A nanobody against ribosomal protein mL53

The target was large ribosomal subunit protein mL53 from Unionidae, possibly a single domain: MSLKIKQAIGTLLQTFHLRAIKNFKFSFDPYGNNTRSVRDMVFHMHSPRILQTNQNCSMKVNVMSDKSEPRIDITFVDGHKVLFKTENLTTLDILQRLKTFNAEKDPKKDENAAEAVAATKKGKIARKK

The starting binder was a 121-residue nanobody: EVQLVESGGGLVQAGGSLRLSCAASGRTSSIIDVGWFRQAPGKERTFVARINLNDDSTYYADSVKGRFTISRDNAKNTVYLQMNSLKPEDTAIYYCAAAEQSRFGRINVYWGQGTQVTVSS

Folding the sequences together gives this model.
Amino acid sequence: MSLKIKQAIGTLLQTFHLRAIKNFKFSFDPYGNNTRSVRDMVFHMHSPRILQTNQNCSMKVNVMSDKSEPRIDITFVDGHKVLFKTENLTTLDILQRLKTFNAEKDPKKDENAAEAVAATKKGKIARKK
Amino acid sequence: EVQLVESGGGLVQAGGSLRLSCAASGRTSSIIDVGWFRQAPGKERTFVARINLNDDSTYYADSVKGRFTISRDNAKNTVYLQMNSLKPEDTAIYYCAAAEQSRFGRINVYWGQGTQVTVSS
């Protein structure tokens, strides 16, 4: 894995959060092929900094014995469910897609939007005066 | 790290028995699963048997069910594969593997060096 790819992963992880995610389920045969990305995701999502972003997010590692394809099942707080079939996805692919879902569904995004609207209302009020 | 050392391989007549041992050393308390795999010359490595170290549940490939038994001895950090009713098609290098869950939840896999099992007709 190239240094540029490692740096891109690190950058995504620095701001990664679990605020919009209710649970992760990681399913893979640890002895099987093409499990690098799901194993990397187990590692990264269990980091203390990321876990602290949502202590109510549950993590389940389902160790498979049947060579079934590795997968990540995610339930978001809003009830939306996403499945990654990770056999042909890199760690970077998964993190980039999760960043998009997190940005769309972040409860803090709604707070930030409300603050921006409030600031705009303050500006309009001050201008009328 | 985890280190795995297999032993107990050898030459045996068809219908005979062997018991393989997999001795683990290092950070053995974090091992969650141990398995046996085998590889015949020119073939890919295939699953034989595994044991979950949390609840002792066991799983076997269909080709060995009823003939092979996986078990463990926690006091010795050792997992065994009892192989009965051996057939020439069981001839392979047998590898022990262990899945470790580290302090931060990372799943690592370690492999032993392999032990040769040869079953003559």

The target site comprised helical residues Arg39, Val42, Phe43 and His46, strand residues Phe28, Val61 and Val63, and the loops Asp29–Tyr31 and Met64–Asp66. All structures and binding effects here were predicted; none were measured. Numbering is sequential along each chain, and the best design at any point is called the parent sequence.

The first trial was p.Arg50Asp, in CDR2, and predicted binding was impaired. Neither version could be placed reliably on the target, so contacts could not explain the cost of reversing this charge. The parent sequence stayed.

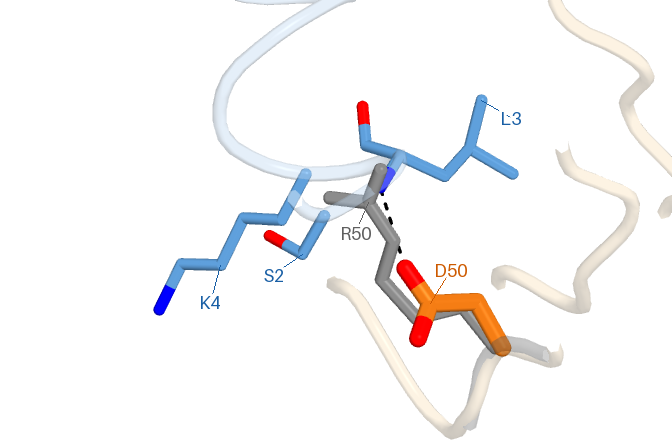
Close-up of p.Arg50Asp near target Ser2, Leu3 and Lys4, with the old binder laid onto the new pose (old side chain gray, new orange, target blue). In every panel, a dashed line is a polar contact in that particular model; the text counts only contacts that most of the models share.

In the p.Tyr59Lys/p.Ala99Asp/p.Arg106Phe variant, the modelled interaction was weakened. These mutations added charges in CDR2 and CDR3 and replaced a CDR3 arginine with a ring. Again there was no dependable pose to interpret, and they were dropped.

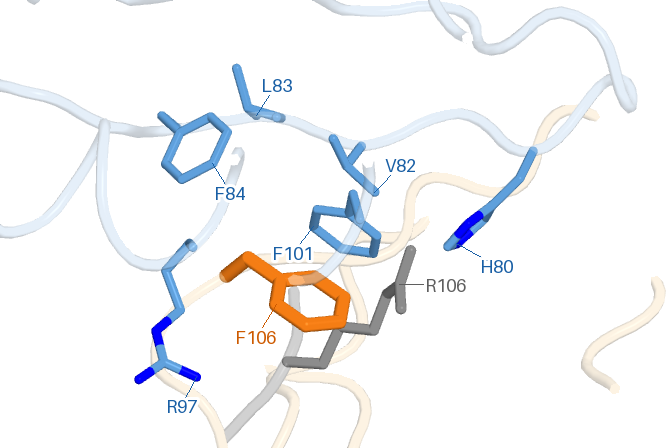
p.Arg106Phe near target His80, Val82, Leu83, Phe84, Arg97 and Phe101, with the old binder laid onto the new pose.

Computed affinity after p.Arg106Ile alone was improved. A credible pose emerged, with the binder's Ile106 against target Phe43. A hydrophobic side chain suits an aromatic face, although without an earlier pose I could not pin the gain on that contact. This became the parent sequence.

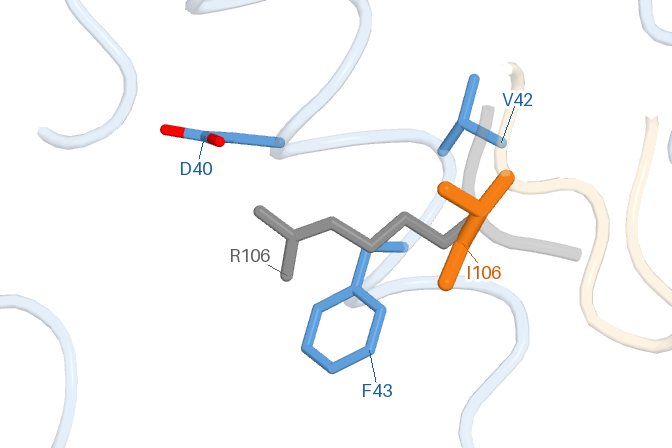
p.Arg106Ile with target Asp40, Val42 and Phe43.

Following p.Gln101Leu, also in CDR3, the binder was expected to bind more tightly. Gln101 had only grazed target Val61, whereas leucine settled against it, and the binder's Ile107 gained contact with target Arg39. Leucine probably made a better partner for valine than a polar amide did. The mutation was carried forward.

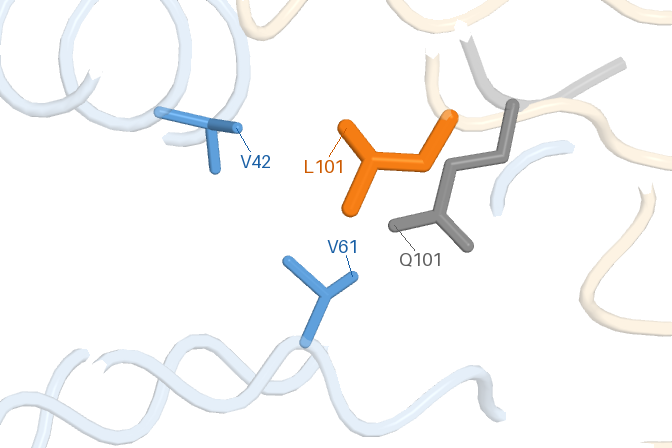
p.Gln101Leu with target Val42 and Val61.

With p.Val34Ile, in CDR1, the prediction was that binding stayed about the same. Both side chains merely brushed target Tyr31, so the extra carbon apparently added little. The parent sequence kept valine.

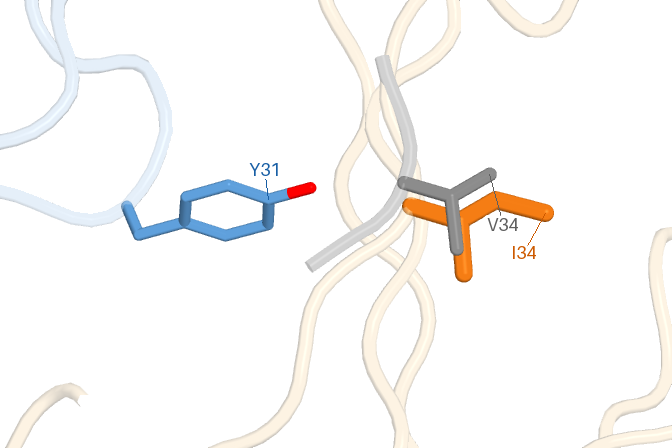
p.Val34Ile with target Tyr31.

Predicted binding under p.Ala97Leu was severely impaired. Ala97, at the base of CDR3, had rested against target Tyr31, and with leucine the complex could no longer be modelled convincingly. I inferred that there was room here for a methyl group and little more. Alanine was retained.

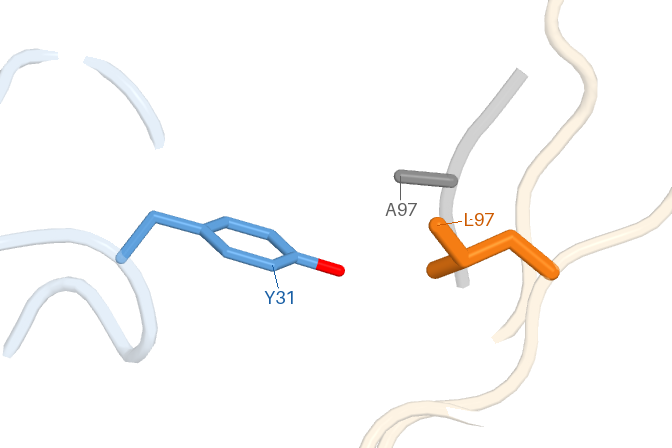
p.Ala97Leu with target Tyr31.

In the p.Ile32Asn/p.Arg50Ser/p.Val109Phe variant, the computed interaction was greatly weakened. In the parent sequence, Ile32 of CDR1 lay against target Val63, Arg50 hydrogen-bonded to the Val63 backbone and touched Ser65, and Val109 of CDR3 met Pro30 and Tyr31. The discarded variant had no reliable pose. Added polarity at 32, lost reach at 50 or bulk at 109 could each have been responsible.

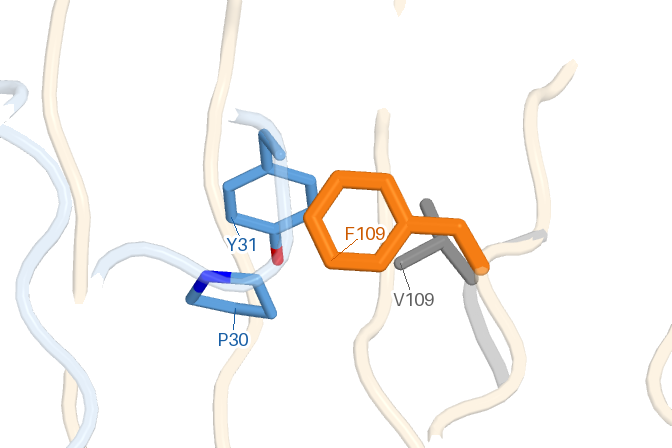
p.Val109Phe with target Pro30 and Tyr31, the variant laid onto the earlier design's pose.

Modelled affinity after p.Asp33Lys was sharply reduced. Asp33, in CDR1, had hydrogen-bonded to target Tyr31 and leaned on Val63; lysine left the binder without a settled position. A long, positive side chain that cannot accept hydrogen bonds was presumably a poor substitute for a short carboxylate. Aspartate stayed.

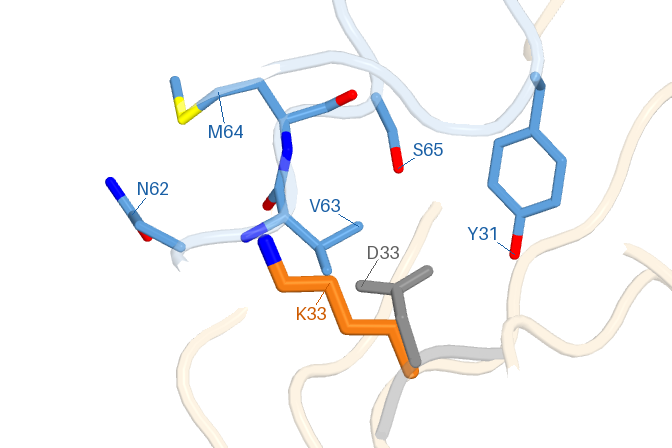
p.Asp33Lys with target Tyr31, Asn62, Val63, Met64 and Ser65, the variant laid onto the earlier design's pose.

Following p.Ile107Pro, the binder was predicted to bind far less tightly. Ile107 had contacted target Phe28 and Arg39, and no trustworthy pose survived its replacement. Proline offers less hydrophobic reach and constrains the backbone, and either could have upset CDR3. It was rejected.

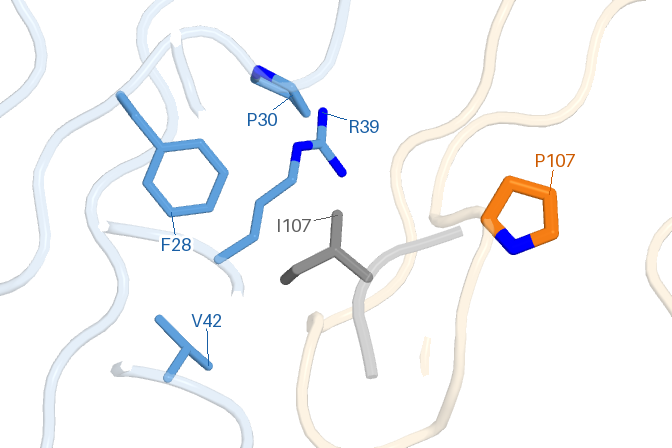
p.Ile107Pro with target Phe28, Pro30, Arg39 and Val42, the variant laid onto the earlier design's pose.

For p.Val34Gln/p.Tyr59Asp/p.Gly105Asp, the calculation pointed to much weaker binding. Val34 had been marginal at the interface, but Tyr59 had touched target Asp66, and Gly105 had made a backbone-to-backbone hydrogen bond with target Phe43. The variant's placement was uncertain. Repulsion between Asp59 and target Asp66 was plausible, as was crowding at 105, but the effects were inseparable, and nothing was kept.

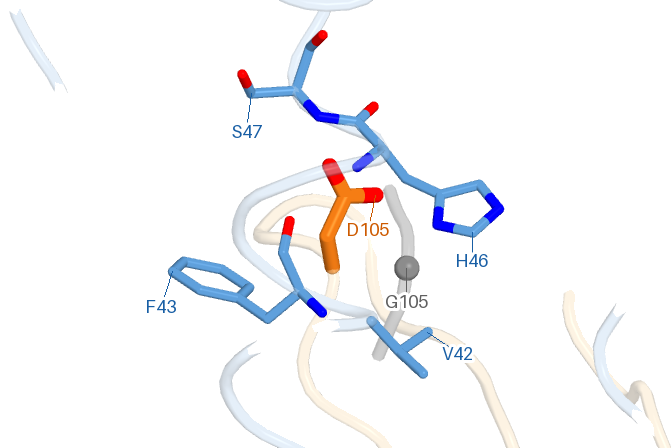
p.Gly105Asp with target Val42, Phe43, His46 and Ser47.

Binding under p.Ile32Val/p.Arg50Leu/p.Val109Ile was predicted to be heavily impaired, and the parent sequence stood. The former contacts with target Val63, Ser65, Pro30 and Tyr31 gave way to an unreliable model. The changes at 32 and 109 were conservative, so I suspected leucine at 50, which could not reproduce arginine's hydrogen bond to the Val63 backbone. This trial did not isolate it, however.

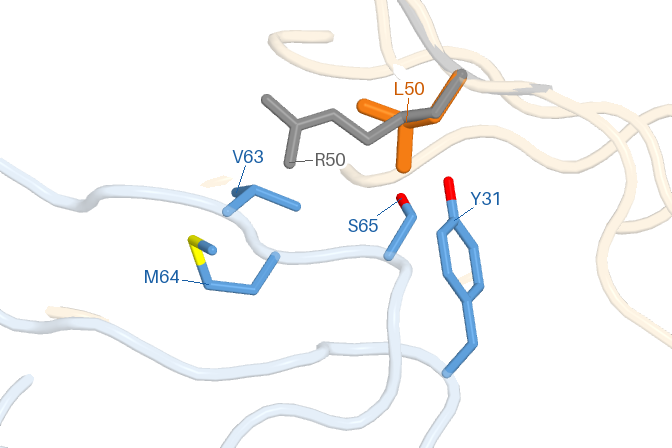
p.Arg50Leu with target Tyr31, Val63, Met64 and Ser65, the variant laid onto the earlier design's pose.

In the p.Leu53Gly/p.Ser102Asp/p.Ile106Arg variant, the modelled interaction was strengthened. Positions 53 in CDR2 and 102 in CDR3 made no consistent target contact before or after, and the restored Arg106 lay against target Phe43 as isoleucine had. Framework Phe47 gained contact with target Asp66, while Ile107 lost Arg39. These contacts did not readily explain the gain, but they showed that the Phe43 contact did not require isoleucine. All three mutations entered the parent sequence.

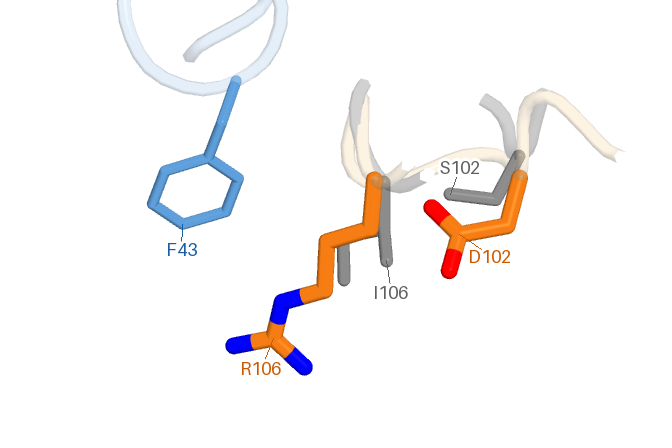
p.Ile106Arg and p.Ser102Asp with target Phe43.

Predicted affinity after p.Ala99Ile, in CDR3, was greatly reduced. Isoleucine still touched target Pro30 and Tyr31, but alanine's backbone hydrogen bond to Tyr31 disappeared, as did the bonds from the binder's Asp33 to that tyrosine. The binder's Phe47 shifted from target Asp66 to Ser65, its Arg50 gained a hydrogen bond to Ser65, and its Trp111 met Tyr31. These gains did not compensate. The branched side chain probably disturbed the seating of Tyr31, and alanine was kept.

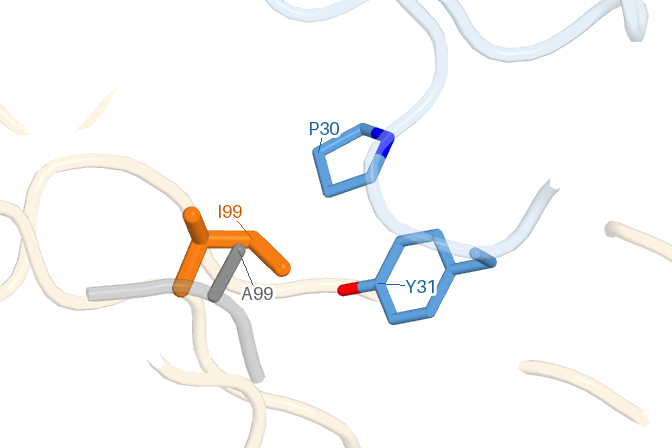
p.Ala99Ile with target Pro30 and Tyr31.

Following p.Leu101Gly/p.Phe104Ile/p.Gly105Ala, the binder was expected to hold the target far less tightly. Leu101 had covered target Val61, Phe104 had skimmed Phe43 and His46, and Gly105 had bonded to the Phe43 backbone. The variant could not be positioned with confidence and was dropped. Losing leucine's hydrophobic surface was a likely contributor, though the other CDR3 changes may also have mattered.

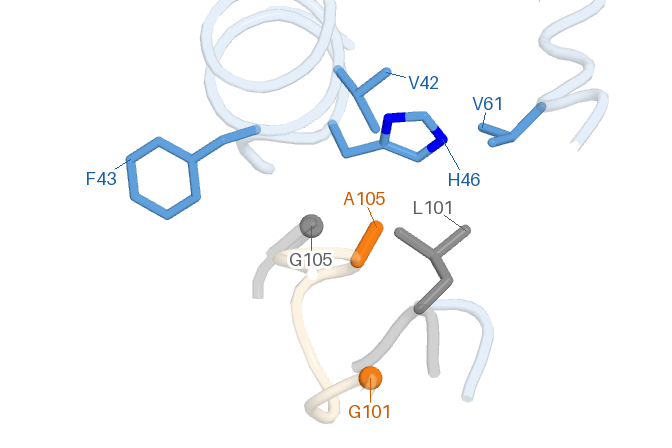
p.Gly105Ala and p.Leu101Gly with target Val42, Phe43, His46 and Val61.

With p.Tyr59Gly/p.Gly105Phe/p.Ile107Tyr, the prediction was of much weaker binding. Tyr107 reached beyond target Phe28 to Arg39, Val42, Val61 and Val63, while Phe105 touched His46 in place of glycine's backbone bond to Phe43. Position 59 lost target Ser65, Asp33 lost Val63, and Leu101 lost Val61. The tyrosine seemed to have displaced its neighbours from the valines, though blame could not be assigned to one mutation. The parent sequence was unchanged.

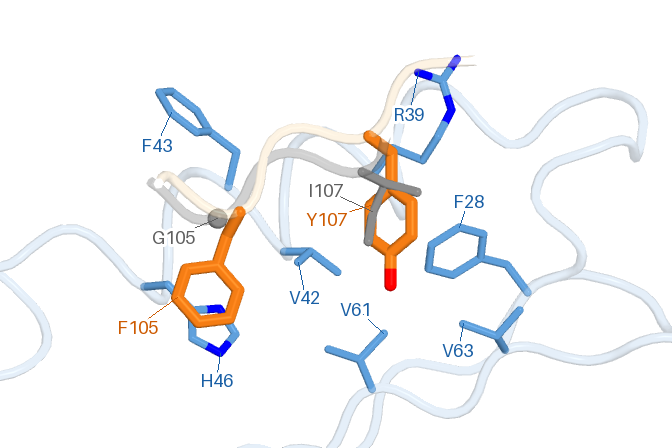
p.Ile107Tyr and p.Gly105Phe with target Phe28, Arg39, Val42, Phe43, His46, Val61 and Val63.

Computed binding under p.Asp33Tyr/p.Arg50Glu/p.Ala97Tyr was severely impaired. In the parent sequence, Asp33 and Ala97 engaged target Tyr31, while Arg50 formed a salt bridge with Asp29, lay along Val63 to Ser65 and hydrogen-bonded to the Met64 backbone. No credible pose remained. Glutamate would be expected to repel Asp29, and the new rings could have crowded Tyr31. The variant was set aside.

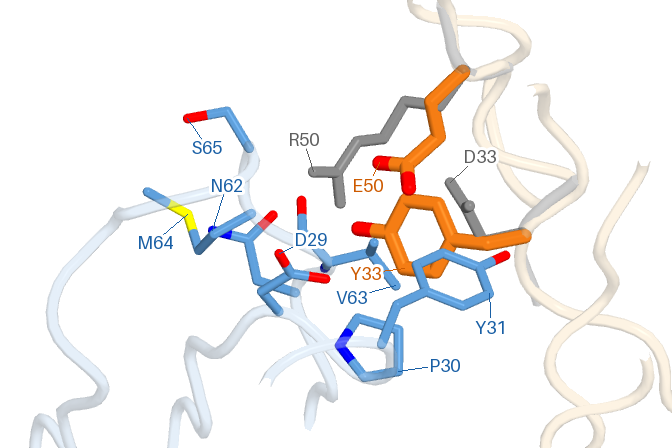
p.Arg50Glu and p.Asp33Tyr with target Asp29, Pro30, Tyr31, Asn62, Val63, Met64 and Ser65, the variant laid onto the earlier design's pose.

The best design overall came from the twelfth trial and differed from the start by p.Leu53Gly/p.Gln101Leu/p.Ser102Asp, position 106 having returned to arginine. It was predicted to bind far better than the starting nanobody, through an interface modelled with moderate confidence.

Its sequence was: EVQLVESGGGLVQAGGSLRLSCAASGRTSSIIDVGWFRQAPGKERTFVARINGNDDSTYYADSVKGRFTISRDNAKNTVYLQMNSLKPEDTAIYYCAAAELDRFGRINVYWGQGTQVTVSS

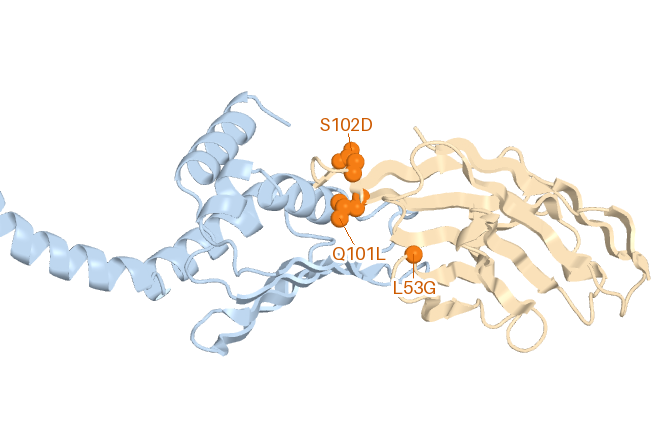
The whole final complex, with the target pale blue, the binder pale orange and side chains that differ from the start as orange spheres.

The predictions favored a close fit around target Pro30 and Tyr31: small alanines at binder positions 97 and 99, a hydrogen-bonding aspartate at 33, and Val109 and framework Phe37 alongside. They also favored aliphatic side chains on the strands, with Leu101 on target Val61, Ile107 on Phe28 and, less directly tested, Ile32 on Val63. Arg50 supplied length and positive charge for target Asp29 and the Val63–Ser65 stretch, flanked by the aromatic Phe47 and Tyr59. At target Phe43, either arginine or isoleucine served at 106, beside a backbone bond from Gly105, whose replacements all fared poorly but were never tested alone. The models argued against extra bulk at 97 or 99, lysine at 33, proline at 107 and loss of Arg50, and against trading established hydrogen bonds for broader contact.